# Substitutions in a nanobody against Bufo LAGE3

The target was LAGE3 from the toad Bufo, a subunit of the EKC/KEOPS complex involved in tRNA modification. The site combined a strand surface with a neighbouring, largely hydrophobic helical face. A prediction model supplied every structure and outcome here, and none was measured in an assay.

Target sequence: MMAAALQFQLHVPFPCSREAQIAHDSLSPDAEPRKGGVSKTLSVTDNVLHVQWRADEARILRVSVGSFLEHLSLVVQTMARFGPALPGPLTS

Starting nanobody: QVQLVESGGGLVQAGDSLRLSCAASGRTFSDYSMGWFRQALGKEREFVAVIFSIADATYYTDSVKGRFTISRDNAKNTVYLQMNSLKPEDTAVYYCARAANPGGGLDLEESGYDYWGQGTQVTVSS

A model of the two together, with the target as the first chain:
């Protein structure tokens, strides 16, 4: 039986490379147990965060990508709240 | 009720560029992922690209990576497909589609999309 690894790649643009790197650092996986043979690799080129998955099963891949997108949404909302109009720590 | 209207198709020569637009009606456009599919004569409709509602993350089928760019303008309820370095094998009817669920999981198949445009023909001559 062939067990071909499934691959999936997302490209997430940011306004600048600093924000892409911050997102990368916030979203990078910690050492965690893996289930079902899925792995995720993050890298940054210029202002784009690249996310590459390898998975043994489509079901596991979809769950991992969905979970990542949820986490990404929170990170992006946080970064947008401290937008370019007021650089540095936000003062209310 | 959502309506999707594609435009920008036409006849071009290999190597040319073409930009497709898809205007969406209805509320909450920014909450949904948007995709482009295409169907060549005698073939099944196939996935081309998706832009997710989350962070405008994008994904492309292998045959178009580096040549096509999907983007969106939420203020205009419009999604675009910029097609560069066109090849005869890109000849197809291109369809715009909206994902069935807001903020939902990943679907790269037709079954993940509930609203479709009528399509716009792109023909690339050699």
């Amino acid at each position: 039986m062939m067990a071909a690894a499934l691959q999936f790649q997302l490209h997430v643009p940011f306004p600048c490379s600093r924000e892409a790197q911050i997102a990368h650092d916030s979203l990078s996986p910690d050492a965690e147990p893996r289930k079902g043979g899925v792995s995720k690799t993050l890298s940054v080129t210029d202002n784009v965060l690249h996310v590459q998955w390898r998975a043994d099963e489509a079901r596991i891949l979809r769950v991992s990508v969905g979970s990542f997108l949820e986490h990404l949404s929170l990170v992006v909302q946080t970064m947008a709240r401290f937008g370019p109009a007021l650089p540095g720590p936000l003062t209310s | 009720q959502v309506q999707l209207v594609e435009s920008g198709g036409g006849l071009v020569q290999a190597g040319d560029s073409l930009r497709l637009s898809c205007a969406a009606s209805g509320r909450t456009f920014s909450d949904y992922s948007m995709g482009w599919f295409r169907q060549a004569l005698g073939k099944e409709r196939e996935f081309v690209a998706v832009i997710f509602s989350i962070a405008d993350a994008t994904y492309y089928t292998d045959s178009v990576k580096g040549r096509f760019t999907i983007s969106r303008d939420n203020a205009k309820n419009t999604v675009y497909l910029q097609m560069n370095s066109l090849k005869p094998e890109d000849t197809a009817v291109y369809y715009c589609a909206r994902a069935a669920n807001p903020g939902g999981g990943l679907d790269l198949e037709e079954s993940g999309y509930d609203y479709w445009g009528q399509g716009t023909q792109v023909t690339v001559s050699s």

Numbering is sequential along each chain, without an antibody scheme. In the starting model, CDR2 spanned both surfaces. Its F52 lay against target L10 and L69, I54 against L69, L72 and S73, and A55 against L72. Binder T58 made a main-chain hydrogen bond with target H11, and Y59 covered target F8 and Q9. From CDR3, L106 met target V65 and L108 met F8. Each trial was compared with the parent, the best design up to that point.

## Trial 1: A57P

With A57P, binding was predicted to be much poorer. Binder A57 had only grazed target H11 and V12, yet the variant could not be placed reliably. Proline removes a backbone NH and restricts the chain, which may have disturbed the adjacent main-chain bond at T58.

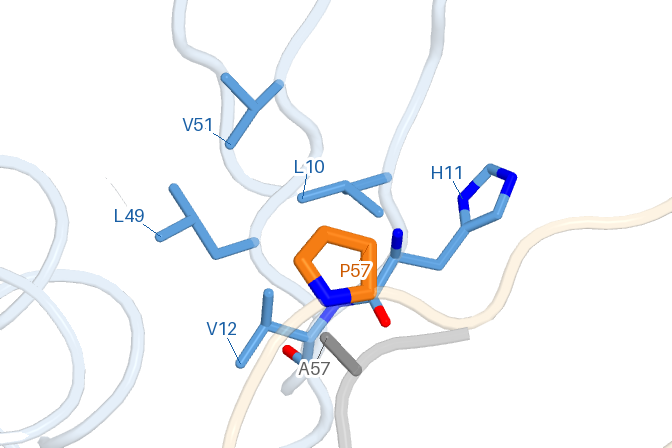
A57P near target L10, H11 and V12, overlaid on the parent's pose, with the old side chain gray, the new one orange and target residues blue. In every panel, a dashed line is a polar contact in that particular model; the description keeps to bonds found in a majority of the models.

## Trial 2: F52V+L108R

Carrying F52V+L108R, the binder was expected to attach far less firmly. Binder F52 had bridged target L10 and L69, and L108 had rested on F8. Valine shortened one hydrophobic contact while arginine brought charge to the other, and either could explain why no convincing complex emerged.

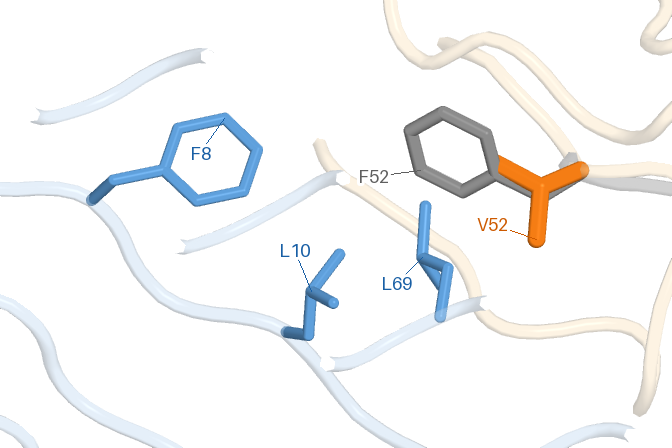
F52V overlaid on the parent's pose, with target F8, L10 and L69.

## Trial 3: I54M

The binder bearing I54M engaged the target less tightly than the parent in the prediction, and its position became uncertain. Methionine is hydrophobic too, but longer and more flexible. The helical patch at target L69, L72 and S73 may suit a compact, branched side chain better.

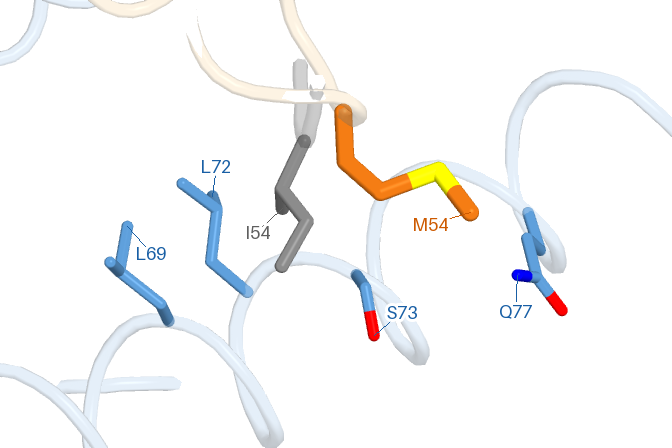
I54M with target L69, L72, S73 and Q77.

## Trial 4: Y59N

Introducing Y59N greatly improved predicted binding. The tyrosine had lain across target F8 and Q9, whereas asparagine kept the F8 contact and hydrogen-bonded to the Q9 backbone. A short amide suits the exposed peptide groups of a strand, and this bond plausibly accounted for the gain.

The variant became the parent. In its model, binder L106 lay against target L69, and binder D107 formed a salt bridge with target R62.

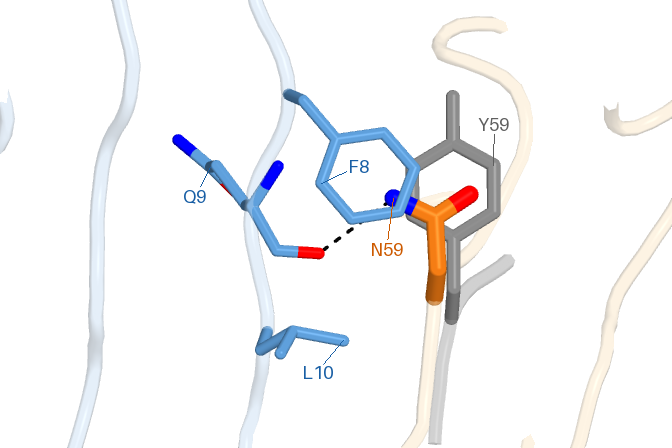
Y59N with target F8, Q9 and L10.

## Trial 5: A55G+D114E

For A55G+D114E, computed binding was far weaker than the parent's, with no dependable pose. Glycine removed the methyl group that had touched target L72 and probably loosened CDR2. Binder D114, in CDR3, had no persistent target contact, but an indirect effect of glutamate could not be excluded.

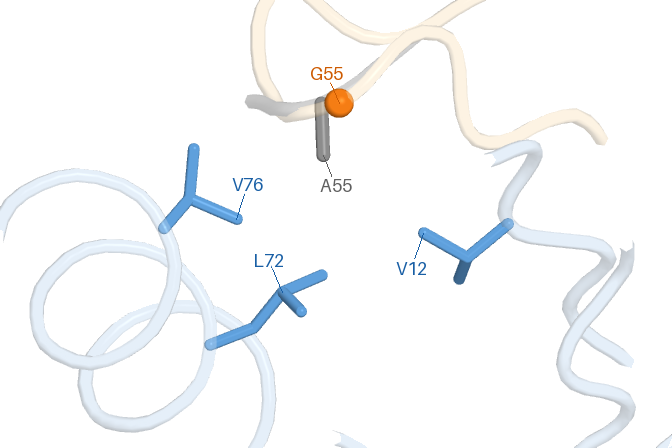
A55G superimposed on the parent's pose, with target V12, L72 and V76.

## Trial 6: I54V+N59Q

When I54V+N59Q was applied, predicted binding fell sharply. Valine kept isoleucine's contacts with target L69, L72 and S73. Glutamine still touched target F8 but lost the bond to the Q9 backbone, perhaps because its extra methylene misplaced the amide. That was the visible loss, although the two substitutions were not separated.

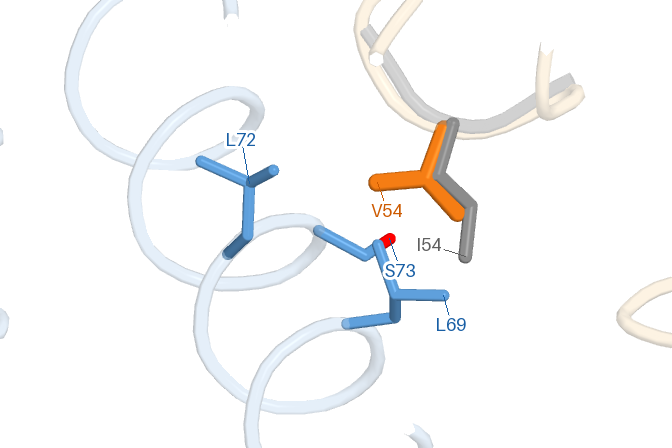
I54V with target L69, L72 and S73.

## Trial 7: F52L

With F52L, binding was likely to be comparable to the parent's, according to the model. Leucine reached target L10 and L69 just as phenylalanine had, suggesting that this hydrophobic bridge did not require an aromatic ring. The parent was retained.

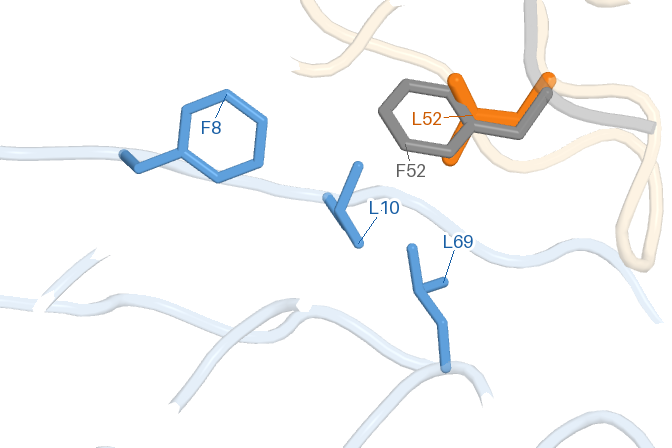
F52L with target F8, L10 and L69.

## Trial 8: G104A

Carrying G104A, the binder was predicted to attach about as firmly as before. Neither residue at this CDR3 position held a steady contact with the target. Nearby binder L106 picked up target F8 without evident benefit, and the substitution was not kept.

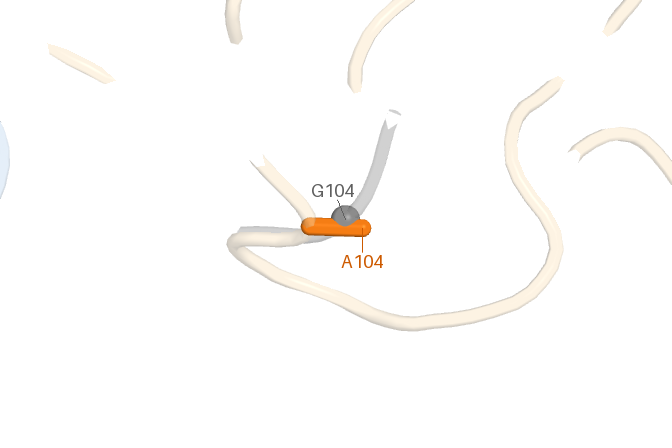
G104A, with no target residue close enough to be drawn.

## Trial 9: I54Y+L106Q

The binder bearing I54Y+L106Q was modelled as engaging the target far less tightly, and it found no clear docking position. Both replaced residues had touched target L69. Tyrosine added bulk against the helix and glutamine made a hydrophobic contact polar, so either might have been responsible.

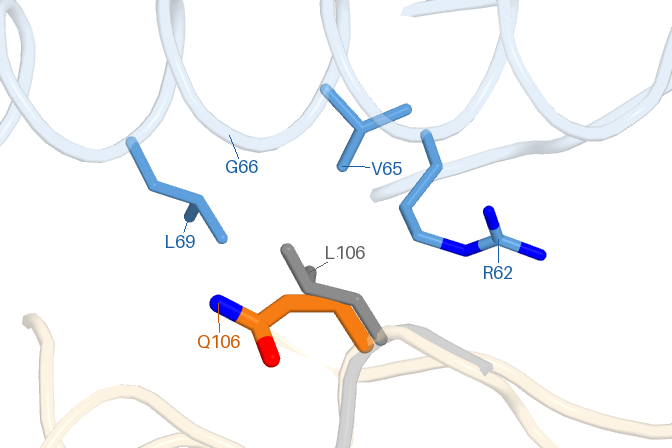
L106Q overlaid on the parent's pose, with target R62, V65, G66 and L69.

## Trial 10: I54Y

Introducing I54Y alone greatly weakened predicted binding, again leaving the complex ill-defined. The ring was probably too large for isoleucine's place against target L69, L72 and S73. Since tyrosine was enough to produce such a loss, the previous trial said little about L106Q.

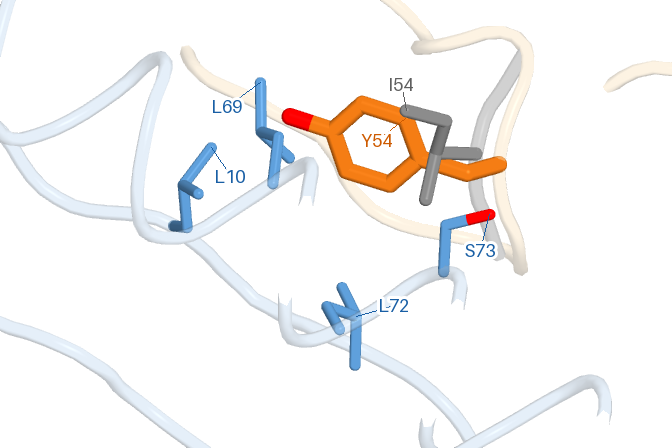
I54Y laid onto the parent's pose, with target L10, L69, L72 and S73.

## Trial 11: D56E

For D56E, computed binding was on par with the parent's. Both acids only brushed target H11 and P13, so this CDR2 position seemed peripheral enough to accept an extra methylene. The parent stayed unchanged.

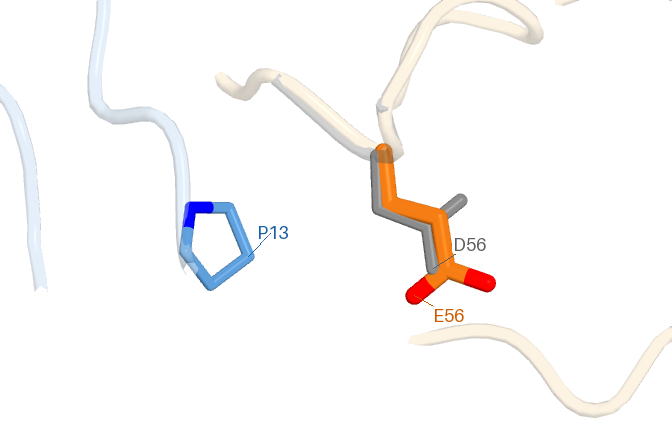
D56E beside target P13.

## Trial 12: L106F+D107P

When L106F+D107P was applied, predicted binding stayed essentially flat. Phenylalanine exchanged leucine's contact with target L69 for F8, R62 and V65, while proline gave up the R62 salt bridge and made no lasting contact. Broader packing may have offset the lost ion pair, or neither mattered much. The pair was not carried forward.

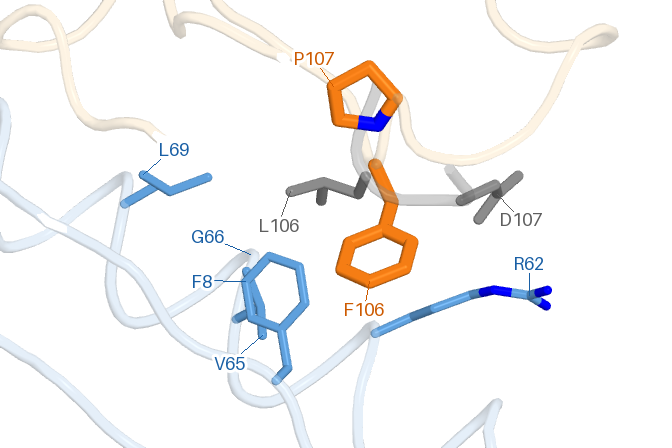
L106F+D107P with target F8, R62, V65, G66 and L69.

## Trial 13: A55Y

With A55Y, binding was expected to be much poorer, and the model could not settle on a pose. Alanine had fitted against target L72, where a tyrosine probably lacked room. Together with the earlier glycine-containing pair, this suggested a narrow size preference.

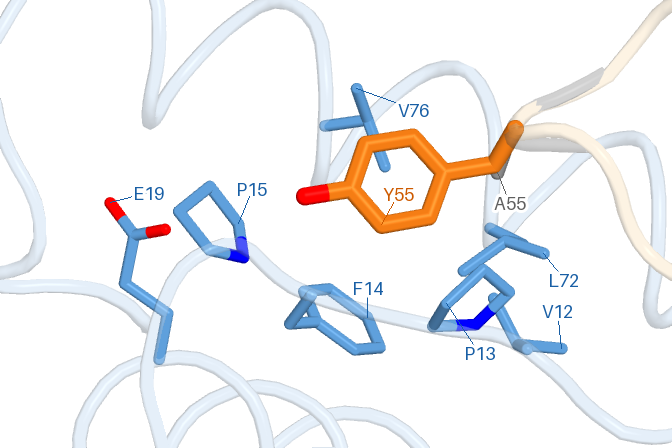
A55Y with target V12, P13, F14, P15, E19, L72 and V76.

## Trial 14: D107E+L108F

Carrying D107E+L108F, the binder was predicted to attach far less firmly. The parent had paired D107 with target R62 and L108 with target F8, but the variant had no trustworthy placement. Both substitutions preserved chemical character while adding size, and the contacts did not explain so large a loss.

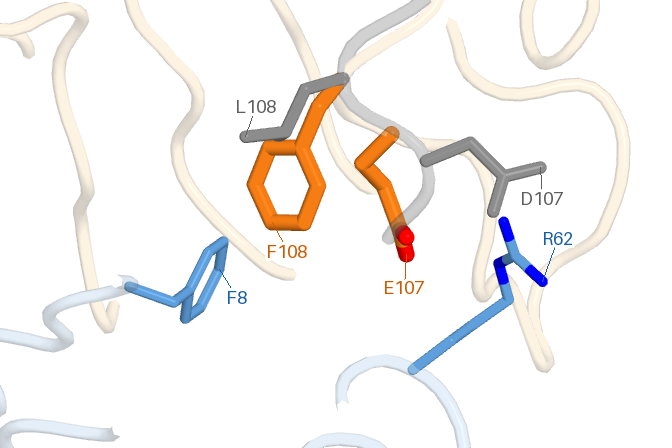
D107E+L108F superimposed on the parent's pose, with target F8 and R62.

## Trial 15: L106K+L108V

The binder bearing L106K+L108V engaged the target much less tightly in the prediction, with its orientation unresolved. Lysine replaced the leucine on target L69, bringing positive charge to a hydrophobic face near target R62. Valine may also have fallen short of target F8, and their shares of the loss remained unknown.

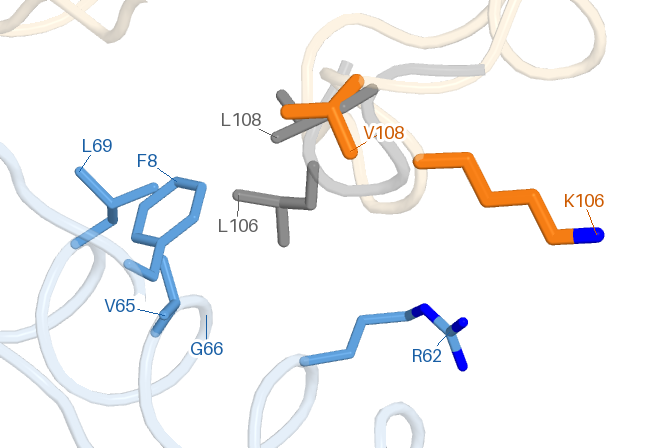
L106K+L108V overlaid on the parent's pose, with target F8, R62, V65, G66 and L69.

## Trial 16: F52L+T58Y

Introducing F52L+T58Y improved predicted binding. Leucine again contacted target L10 and L69. Tyrosine preserved threonine's main-chain bond with target H11 and added packing against H11 and P13, although binder N59 lost contact with target F8. Because F52L alone had been neutral on this parent, the gain probably came from the ring covering more of the strand. Both substitutions entered the new parent.

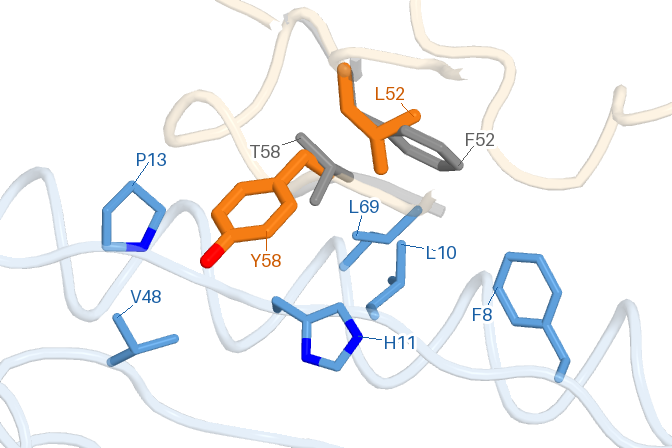
F52L+T58Y with target F8, L10, H11, P13, V48 and L69.

## Trial 17: Y58D+N59Y

For Y58D+N59Y, computed binding was far weaker than the parent's, and no reliable complex formed. Aspartate removed the ring from target H11 and P13, while tyrosine replaced the amide bonded to the Q9 backbone. The loss fitted the earlier gains at both positions but could not be assigned to either alone.

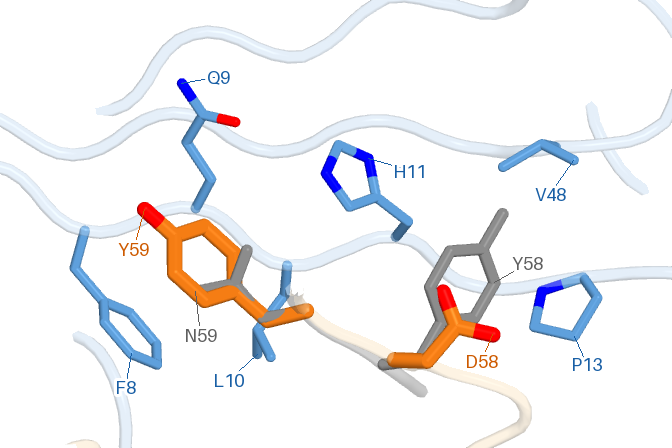
Y58D+N59Y laid onto the parent's pose, with target F8, Q9, L10, H11, P13 and V48.

## Trial 18: A55V+A57Q

When A55V+A57Q was applied, predicted binding dropped steeply and the pose became doubtful. Binder A55 had rested on target L72, and A57 had skimmed target L10 through P13. Enlarging either alanine may have pushed CDR2 away from the surface.

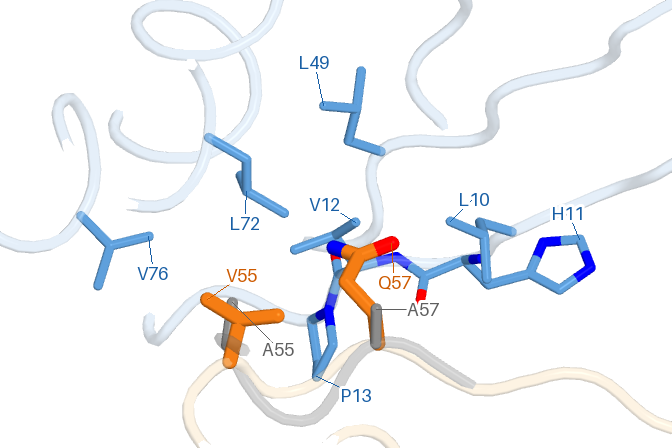
A55V+A57Q overlaid on the parent's pose, with target L10, H11, V12, P13, L49, L72 and V76.

## Trial 19: I54V+D107W

With I54V+D107W, binding was predicted to be better. Valine retained the contacts with target L69, L72 and S73. Binder D107 no longer had a steady partner in this parent, whereas tryptophan lay against target F8, V65 and L69, and binder L106 gained target L61. An indole bridging strand and helix offered a plausible explanation, though neither substitution was tested alone. Valine's presence here also pointed toward N59Q as the liability in trial 6. Both substitutions were kept.

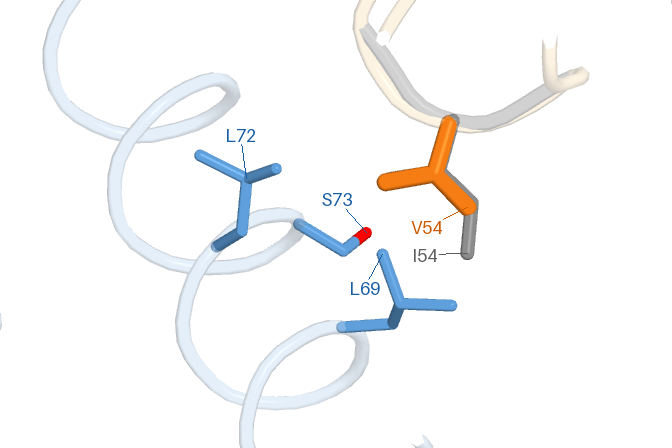
I54V with target L69, L72 and S73.

## The resulting design

The best design overall carried F52L+I54V+T58Y+Y59N+D107W.

Final sequence: QVQLVESGGGLVQAGDSLRLSCAASGRTFSDYSMGWFRQALGKEREFVAVILSVADAYNYTDSVKGRFTISRDNAKNTVYLQMNSLKPEDTAVYYCARAANPGGGLWLEESGYDYWGQGTQVTVSS

Its interface was modelled with confidence, and its predicted binding was far better than the starting nanobody's. Binder L106 now touched target F8, L61, R62 and V65, and framework K65 of the binder hydrogen-bonded to target Q9.

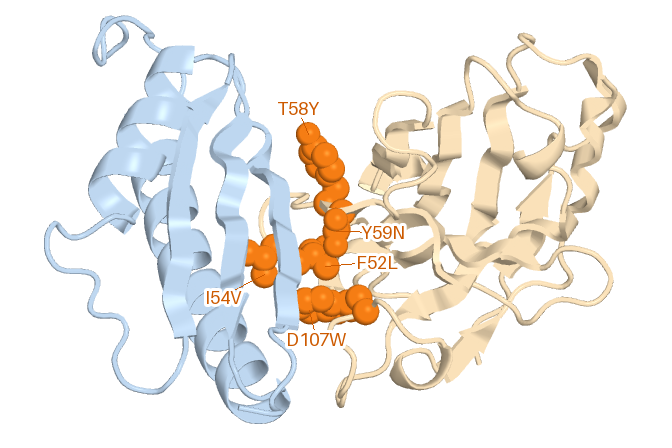
The final complex, with the target pale blue, the binder pale orange and side chains that differ from the start as orange spheres.

## What this target wants from a binder

Along the target strand, the predictions favored backbone hydrogen bonds: asparagine at binder position 59 reaching Q9, and the main chain at 58 pairing with H11 while a tyrosine ring covered H11 and P13. Toward the helix, they favored leucine or phenylalanine at 52, isoleucine or valine at 54, and alanine at 55. In CDR3, the preferred arrangement was hydrophobic, with L106, W107 and L108 gathered around target F8 and the first two extending onto the helix. A salt bridge to target R62 appeared dispensable, and binder positions 56 and 104 tolerated the small changes tried.

The predictions argued against methionine or tyrosine at 54, tyrosine at 55 or 59, and proline at 57. Evidence from paired substitutions, which was less certain, also discouraged glutamine at 59, other replacements of either CDR2 alanine, charge at 58 or 106, and replacing L108.